Q: The target is large ribosomal subunit protein uL22 from Orientia tsutsugamushi: MFEAKKSAKATLRMIKISPRKLNLITGLIRNLKVSDAIMQLKFSKKRAAVDVKKCLQSAIANAENNDGLDIDNLVVLEAIVGKGSVMKRLVPRARGKAFRIKKFFSNLYITVSEIK

The starting minibinder is: SPETERRIRLARELIQILRESEPDDDMEVVLDYLEDLLRWLGRVAEEEGDEEAEAIVEALGREVREMLREQRRRMRRRNQ

The two are predicted to dock like this:
Amino acid sequence: MFEAKKSAKATLRMIKISPRKLNLITGLIRNLKVSDAIMQLKFSKKRAAVDVKKCLQSAIANAENNDGLDIDNLVVLEAIVGKGSVMKRLVPRARGKAFRIKKFFSNLYITVSEIK
Amino acid sequence: SPETERRIRLARELIQILRESEPDDDMEVVLDYLEDLLRWLGRVAEEEGDEEAEAIVEALGREVREMLREQRRRMRRRNQ
């Protein structure tokens, strides 16, 4: 197959969730029609879903602006998670004790593609 | 529908992965999302008239809510 499908991409960096867990969420939207993926993400008000929705909406906007593609003709072709930064913090606890925690960040790369 | 069945299968797989995972700050985030997904899938199954899928999604939803309660208890102990 040498016919190029029209596609558009978006990236969102510094998402406050571990790469492993974000990858689980993105697995649920892979290969869905974009309209279905938006409805699934819109139904959830949770922090990670909002970030994934934001990235997906950017990819859709790129597809509409650059190629004039209709949202009803797009699927989520790729939803790829990359490891982002890790932040280490000391958190004070009661009784004067402190402990170290890690905050993981992820990068998200979404590609939407034309349904043929 | 085949799409509903696929999403149920993925939800089961996610539940199993989470049961095997080390509890951490992000587990509540994923469990909360999964609860919302299952509520949505229940609506879809009802609209499709698929009573078997409705029952399965309801059972998975109960399992996720139990896991979420356990996770919240664990995090409260950690943060005392």

A: All structures and binding effects here are predictions, not measurements, and may be mistaken.

Q: The first round puts R39E/R43V into the binder's second helix. What do those arginines touch, and what happens?

A: The starting design can't be placed reliably on the target, so its contacts are unknown. The variant ranks worse and is also unplaced, leaving no structural explanation. The start remains the parent sequence, the best so far, on which each round builds.

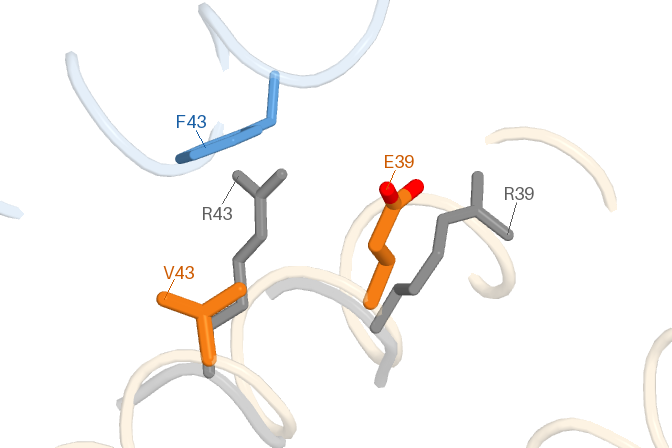
R39E/R43V beside target Phe43, with old side chains in gray, new ones in orange and target residues in blue. Here and below, any dashes link polar atoms that lie close in one sampled model; the discussion ignores those that don't recur across predictions.

Q: What about S21M/R39F, in the binder's first loop and second helix?

A: It ranks about the same, so the parent sequence stays. Two polar side chains become hydrophobic, yet no dependable binding arrangement emerges.

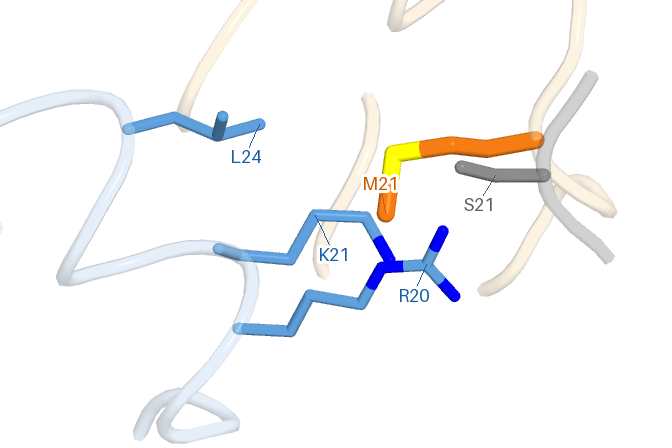
S21M with target Arg20, Lys21 and Leu24.

Q: How does L10V/R43P, in the first and second helices, fare?

A: The pair is predicted to impair binding and is dropped. Proline disrupts helices and valine suits them less than leucine, so the fold may suffer, but there are no trustworthy contacts to consult.

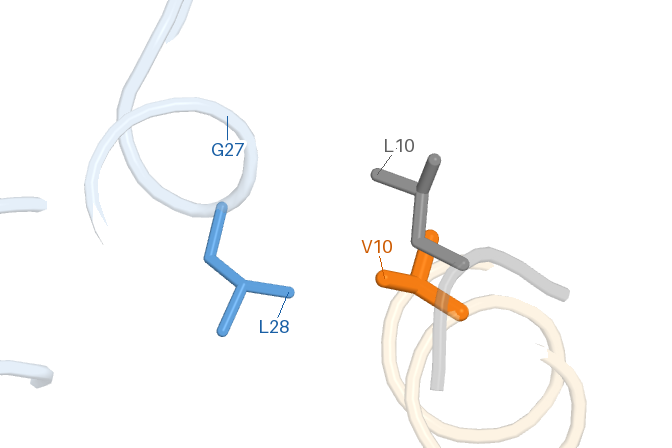
L10V alongside target Gly27 and Leu28.

Q: And D32E/Y33V, at neighboring positions in the second helix?

A: Predicted binding is essentially unchanged, and the pair isn't kept. The acid lengthens and an aromatic ring gives way to a small branched side chain, while the binder's placement stays uncertain.

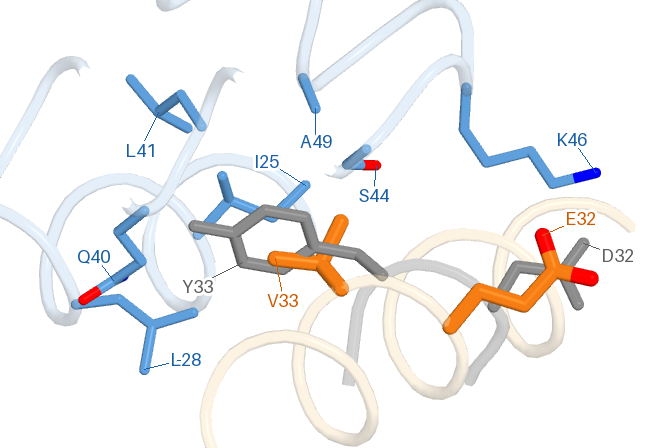
D32E/Y33V with target residues including Ile25, Leu41, Ser44 and Lys46.

Q: Y33H/Q80L changes that same tyrosine and the binder's C-terminal residue. What follows?

A: This variant is expected to be a weaker binder and is set aside. Histidine offers a smaller, more polar ring, but without a credible complex neither mutation can be blamed.

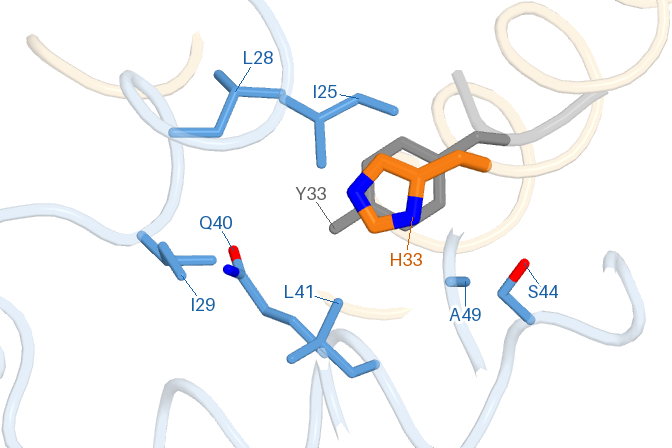
Y33H among target residues including Ile25, Leu28, Gln40 and Leu41.

Q: What does E3K do, reversing a charge early in the first helix?

A: It makes no clear difference to the ranking and isn't carried forward. Where the binder sits is still unresolved.

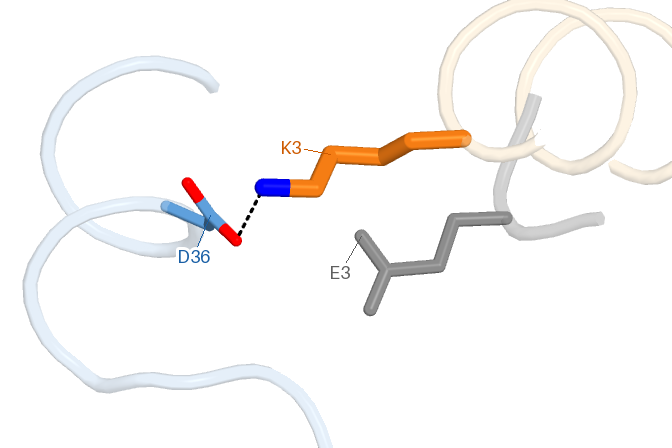
E3K shown with target Asp36.

Q: What if Y33Q alone replaces the second helix's tyrosine?

A: That ranks worse, so the parent sequence stands. Both glutamine and histidine here appear in poorer variants, which may mean that polar replacements are unwelcome, though no reliable contacts back this up.

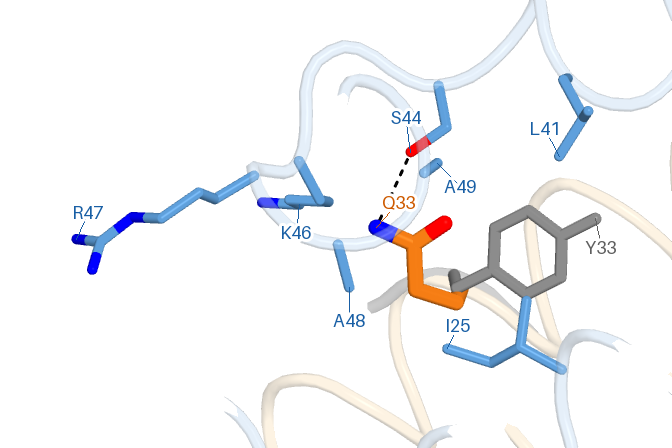
Y33Q with target residues including Ile25, Leu41, Ser44 and Ala49.

Q: How about D32S/Y33V, shrinking both of those second-helix neighbors?

A: It ranks level with the parent sequence and isn't adopted. Alongside binder Val33, neither lengthening nor removing the acid at position 32 yields a well-defined complex.

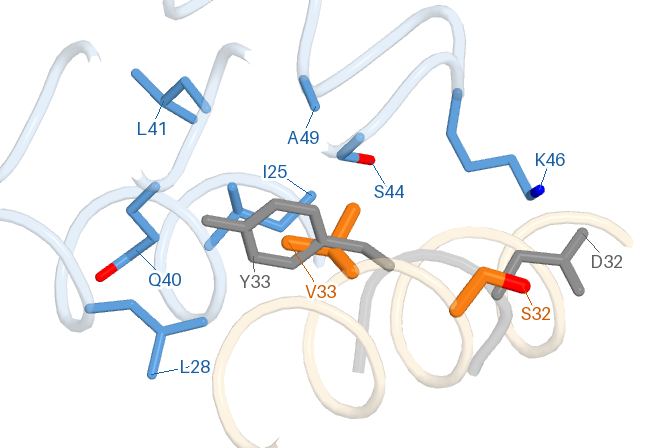
D32S/Y33V near target residues including Ile25, Leu41, Ser44 and Lys46.

Q: E22K/D26A removes acids from the first loop and the start of the second helix. What is the result?

A: A weaker binder is expected, and both acids stay. Shifting the charge in the positive direction could be unhelpful against such a basic target, but this is inferred from sequence alone.

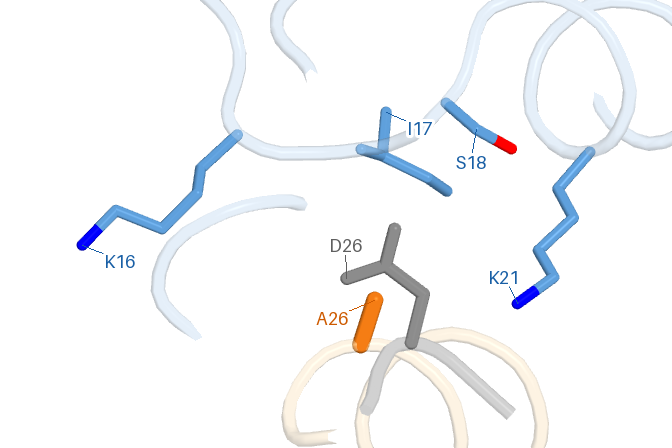
D26A with target Lys16, Ile17, Ser18 and Lys21.

Q: What comes of E3R/R78W, in the first and third helices?

A: The ranking hardly moves, and the parent sequence is retained. These mutations near the chain's ends leave the docking as doubtful as before.

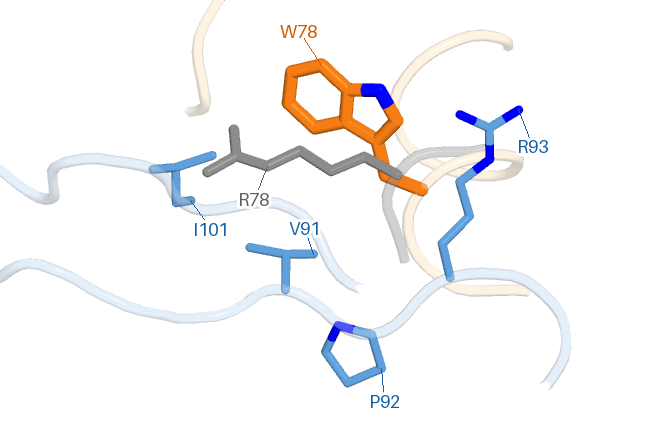
R78W with target Val91, Pro92, Arg93 and Ile101, the old binder superimposed on the new pose.

Q: And I17A/D24N, in the first helix and the loop after it?

A: Together they are predicted to impair binding, so neither is kept. Losing hydrophobic bulk or losing a negative charge might be responsible; the modelled complex is too uncertain to say.

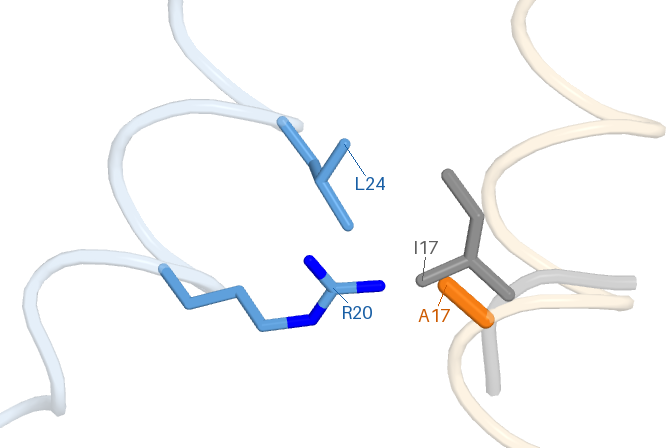
I17A beside target Arg20 and Leu24.

Q: How does R7K/D32Q, in the first and second helices, compare?

A: It ranks much like the parent sequence, which is still the start. One mutation preserves a positive charge and the other removes a negative one, with no settled interface resulting.

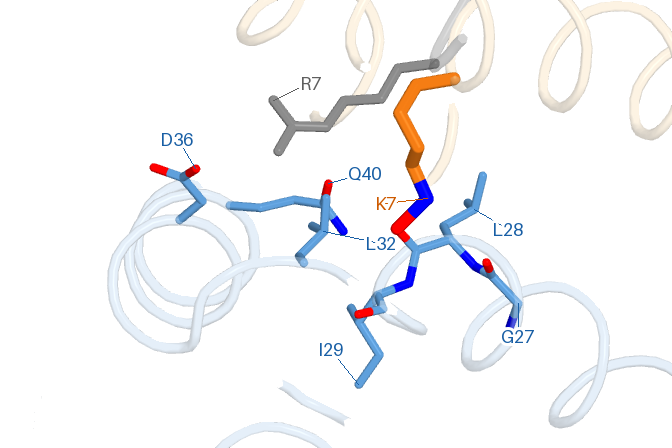
R7K with target residues including Leu28, Leu32 and Asp36.

Q: Y33V/L37Y removes one tyrosine from the second helix and adds another a turn along. What happens?

A: Binder Tyr33 and Leu37 have no contacts that can be trusted. The variant is expected to be a far stronger binder and becomes the parent sequence. There is now a defined interface: binder Val33 rests against target Ile25 and Leu41, and binder Tyr37 lies against target Leu28 and Gln40.

Valine plausibly fits those aliphatic side chains better than a bulky ring, while tyrosine offers a broad surface to a partly polar patch. Y33V brings no gain when paired with D32E or D32S, which suggests that L37Y matters. L37Y isn't seen alone, however, so both may be needed.

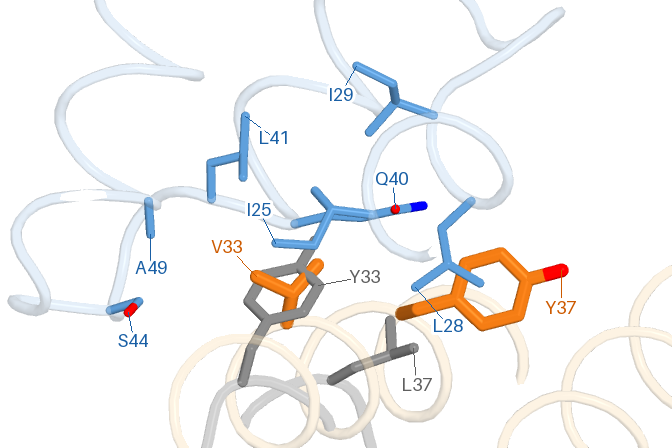
Y33V/L37Y with target residues including Ile25, Leu28, Gln40 and Leu41.

Q: What does D26E do at the start of the second helix?

A: Binder Asp26 touches target Ile17 and Lys21 and hydrogen-bonds to the backbone of target Ser18. With the longer acid the design ranks worse, so aspartate stays.

Glu26 keeps those contacts and adds packing and another hydrogen bond with Ser18, but binder Leu18 loses its contact with target Lys21. The extra methylene may nudge the neighboring packing apart, costing more than the added bond provides.

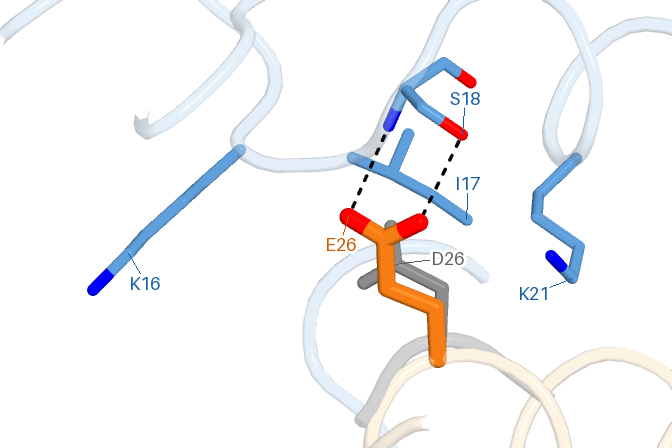
D26E next to target Lys16, Ile17, Ser18 and Lys21.

Q: What about S21D/D32E, in the first loop and second helix?

A: Binder Ser21 only grazes target Arg20 and Lys21, and binder Asp32 scarcely reaches target Ser44 and Lys46. The pair is predicted to improve binding, and both mutations join the parent sequence.

Asp21 forms salt bridges with Arg20 and Lys21, while Glu32 lies against Ser44 and Lys46 and hydrogen-bonds to the serine. Elsewhere, binder Met27 meets target Lys21, binder Val29 meets target Ile25, and binder Tyr37 gains a backbone hydrogen bond to target Gln40. Complementary charge and longer reach probably help, though their shares can't be separated. The earlier, neutral round containing D32E has a different background and doesn't settle the matter.

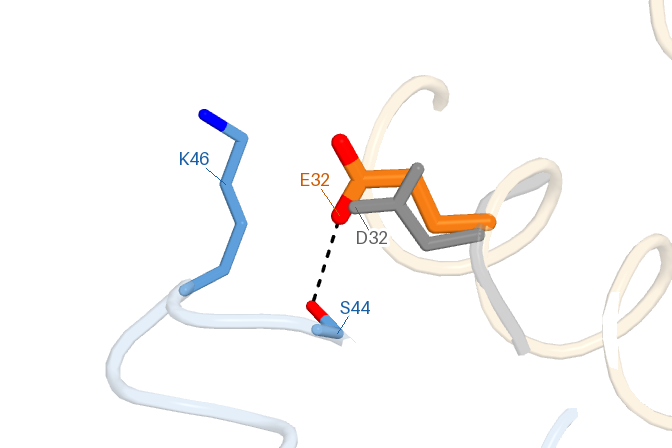
D32E with target Ser44 and Lys46.

Q: L18Y/E28W puts aromatic rings into the first and second helices. What do they replace, and with what effect?

A: Binder Leu18 nestles against target Lys21 and Leu24, and binder Glu28 lies along target Lys46, forming a salt bridge. The variant ranks far worse and is discarded.

The binder can no longer be placed with confidence, so the new contacts are unknown. Tyrosine may crowd a site that suits leucine, and tryptophan cannot supply the salt bridge. Either or both could account for the decline.

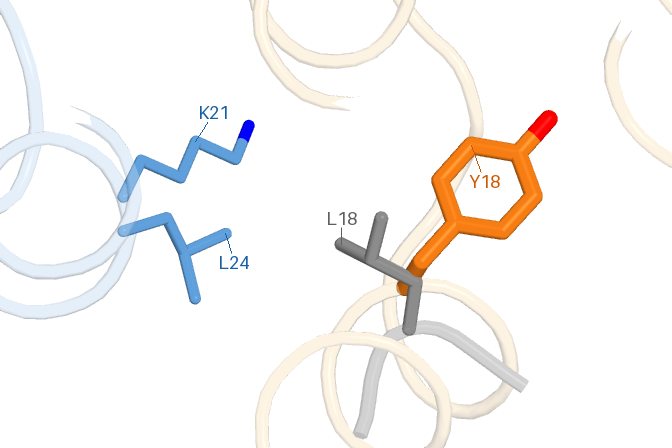
L18Y alongside target Lys21 and Leu24.

Q: And D36A, in the middle of the binder's second helix?

A: Binder Asp36 sits against target Gln40 and Phe43. With alanine there, the design is expected to be a stronger binder, and the mutation is carried forward.

Ala36 touches the same two residues, and binder Glu35 now reaches Phe43 too. Some contacts disappear: binder Arg7 with target Leu32, binder Val33 with target Ile25, and binder Tyr37's backbone hydrogen bond to Gln40. Contacts alone therefore don't explain the gain. Alanine probably avoids the cost of stripping water from a charge beside an aromatic ring, and it also favors a helix more than aspartate does.

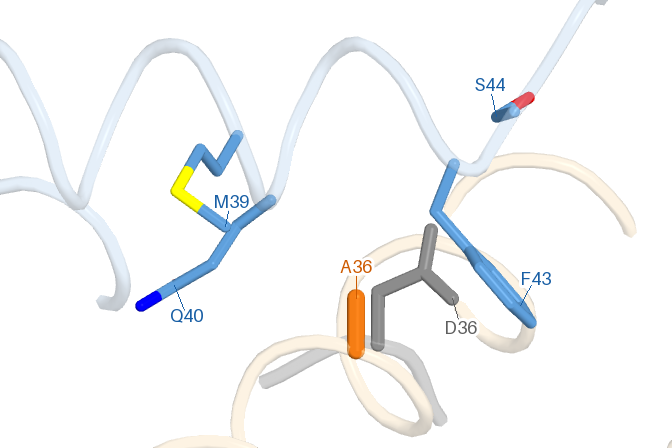
D36A with target Met39, Gln40, Phe43 and Ser44.

Q: Which design ranks best overall?

A: The one carrying S21D/D32E/Y33V/D36A/L37Y, which ranks far better than the start and has a confidently predicted interface. Its sequence is: SPETERRIRLARELIQILREDEPDDDMEVVLEVLEAYLRWLGRVAEEEGDEEAEAIVEALGREVREMLREQRRRMRRRNQ

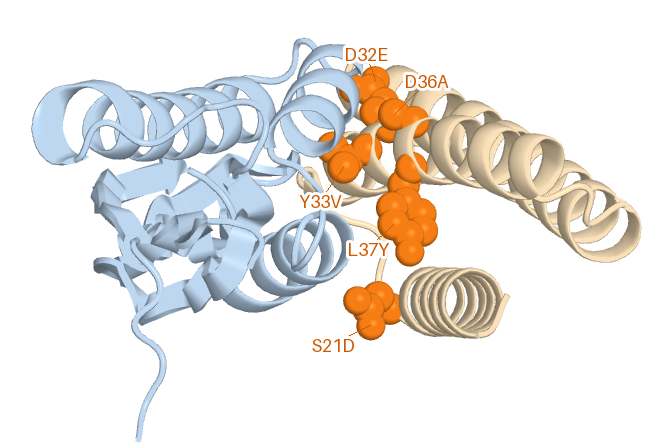
The whole final complex, with the target pale blue, the binder pale orange and side chains that differ from the start as orange spheres.

Q: What does this target want from a binder?

A: The predictions favor a hydrophobic center bordered by acids. Binder Leu10, Leu14, Ile17, Leu18, Val29, Val30 and Leu34 together cover target Leu24, Ile25 and Leu28. Beside them, the favored combination is a small hydrophobic residue at binder position 33, against target Leu41, and tyrosine at 37, against target Leu28 and Gln40. Binder position 36 does better with small, uncharged alanine facing target Phe43. Binder Trp40 contacts target Leu32 and hydrogen-bonds to target Asp36, though no round tests it.

At the border, binder Asp21 pairs with target Arg20 and Lys21, binder Asp24 with that same lysine, and binder Glu28 with target Lys46. Length seems to matter as well as charge: the shorter aspartate is preferred at binder position 26, while glutamate at 32 reaches target Ser44.

The predictions argue against lengthening binder Asp26 or placing large aromatics at 18 and 28 together. More tentatively, since those variants lack reliable structures and mostly carry paired mutations, they disfavor glutamine or histidine at 33, proline in the second helix, and removing acids in and around the first loop.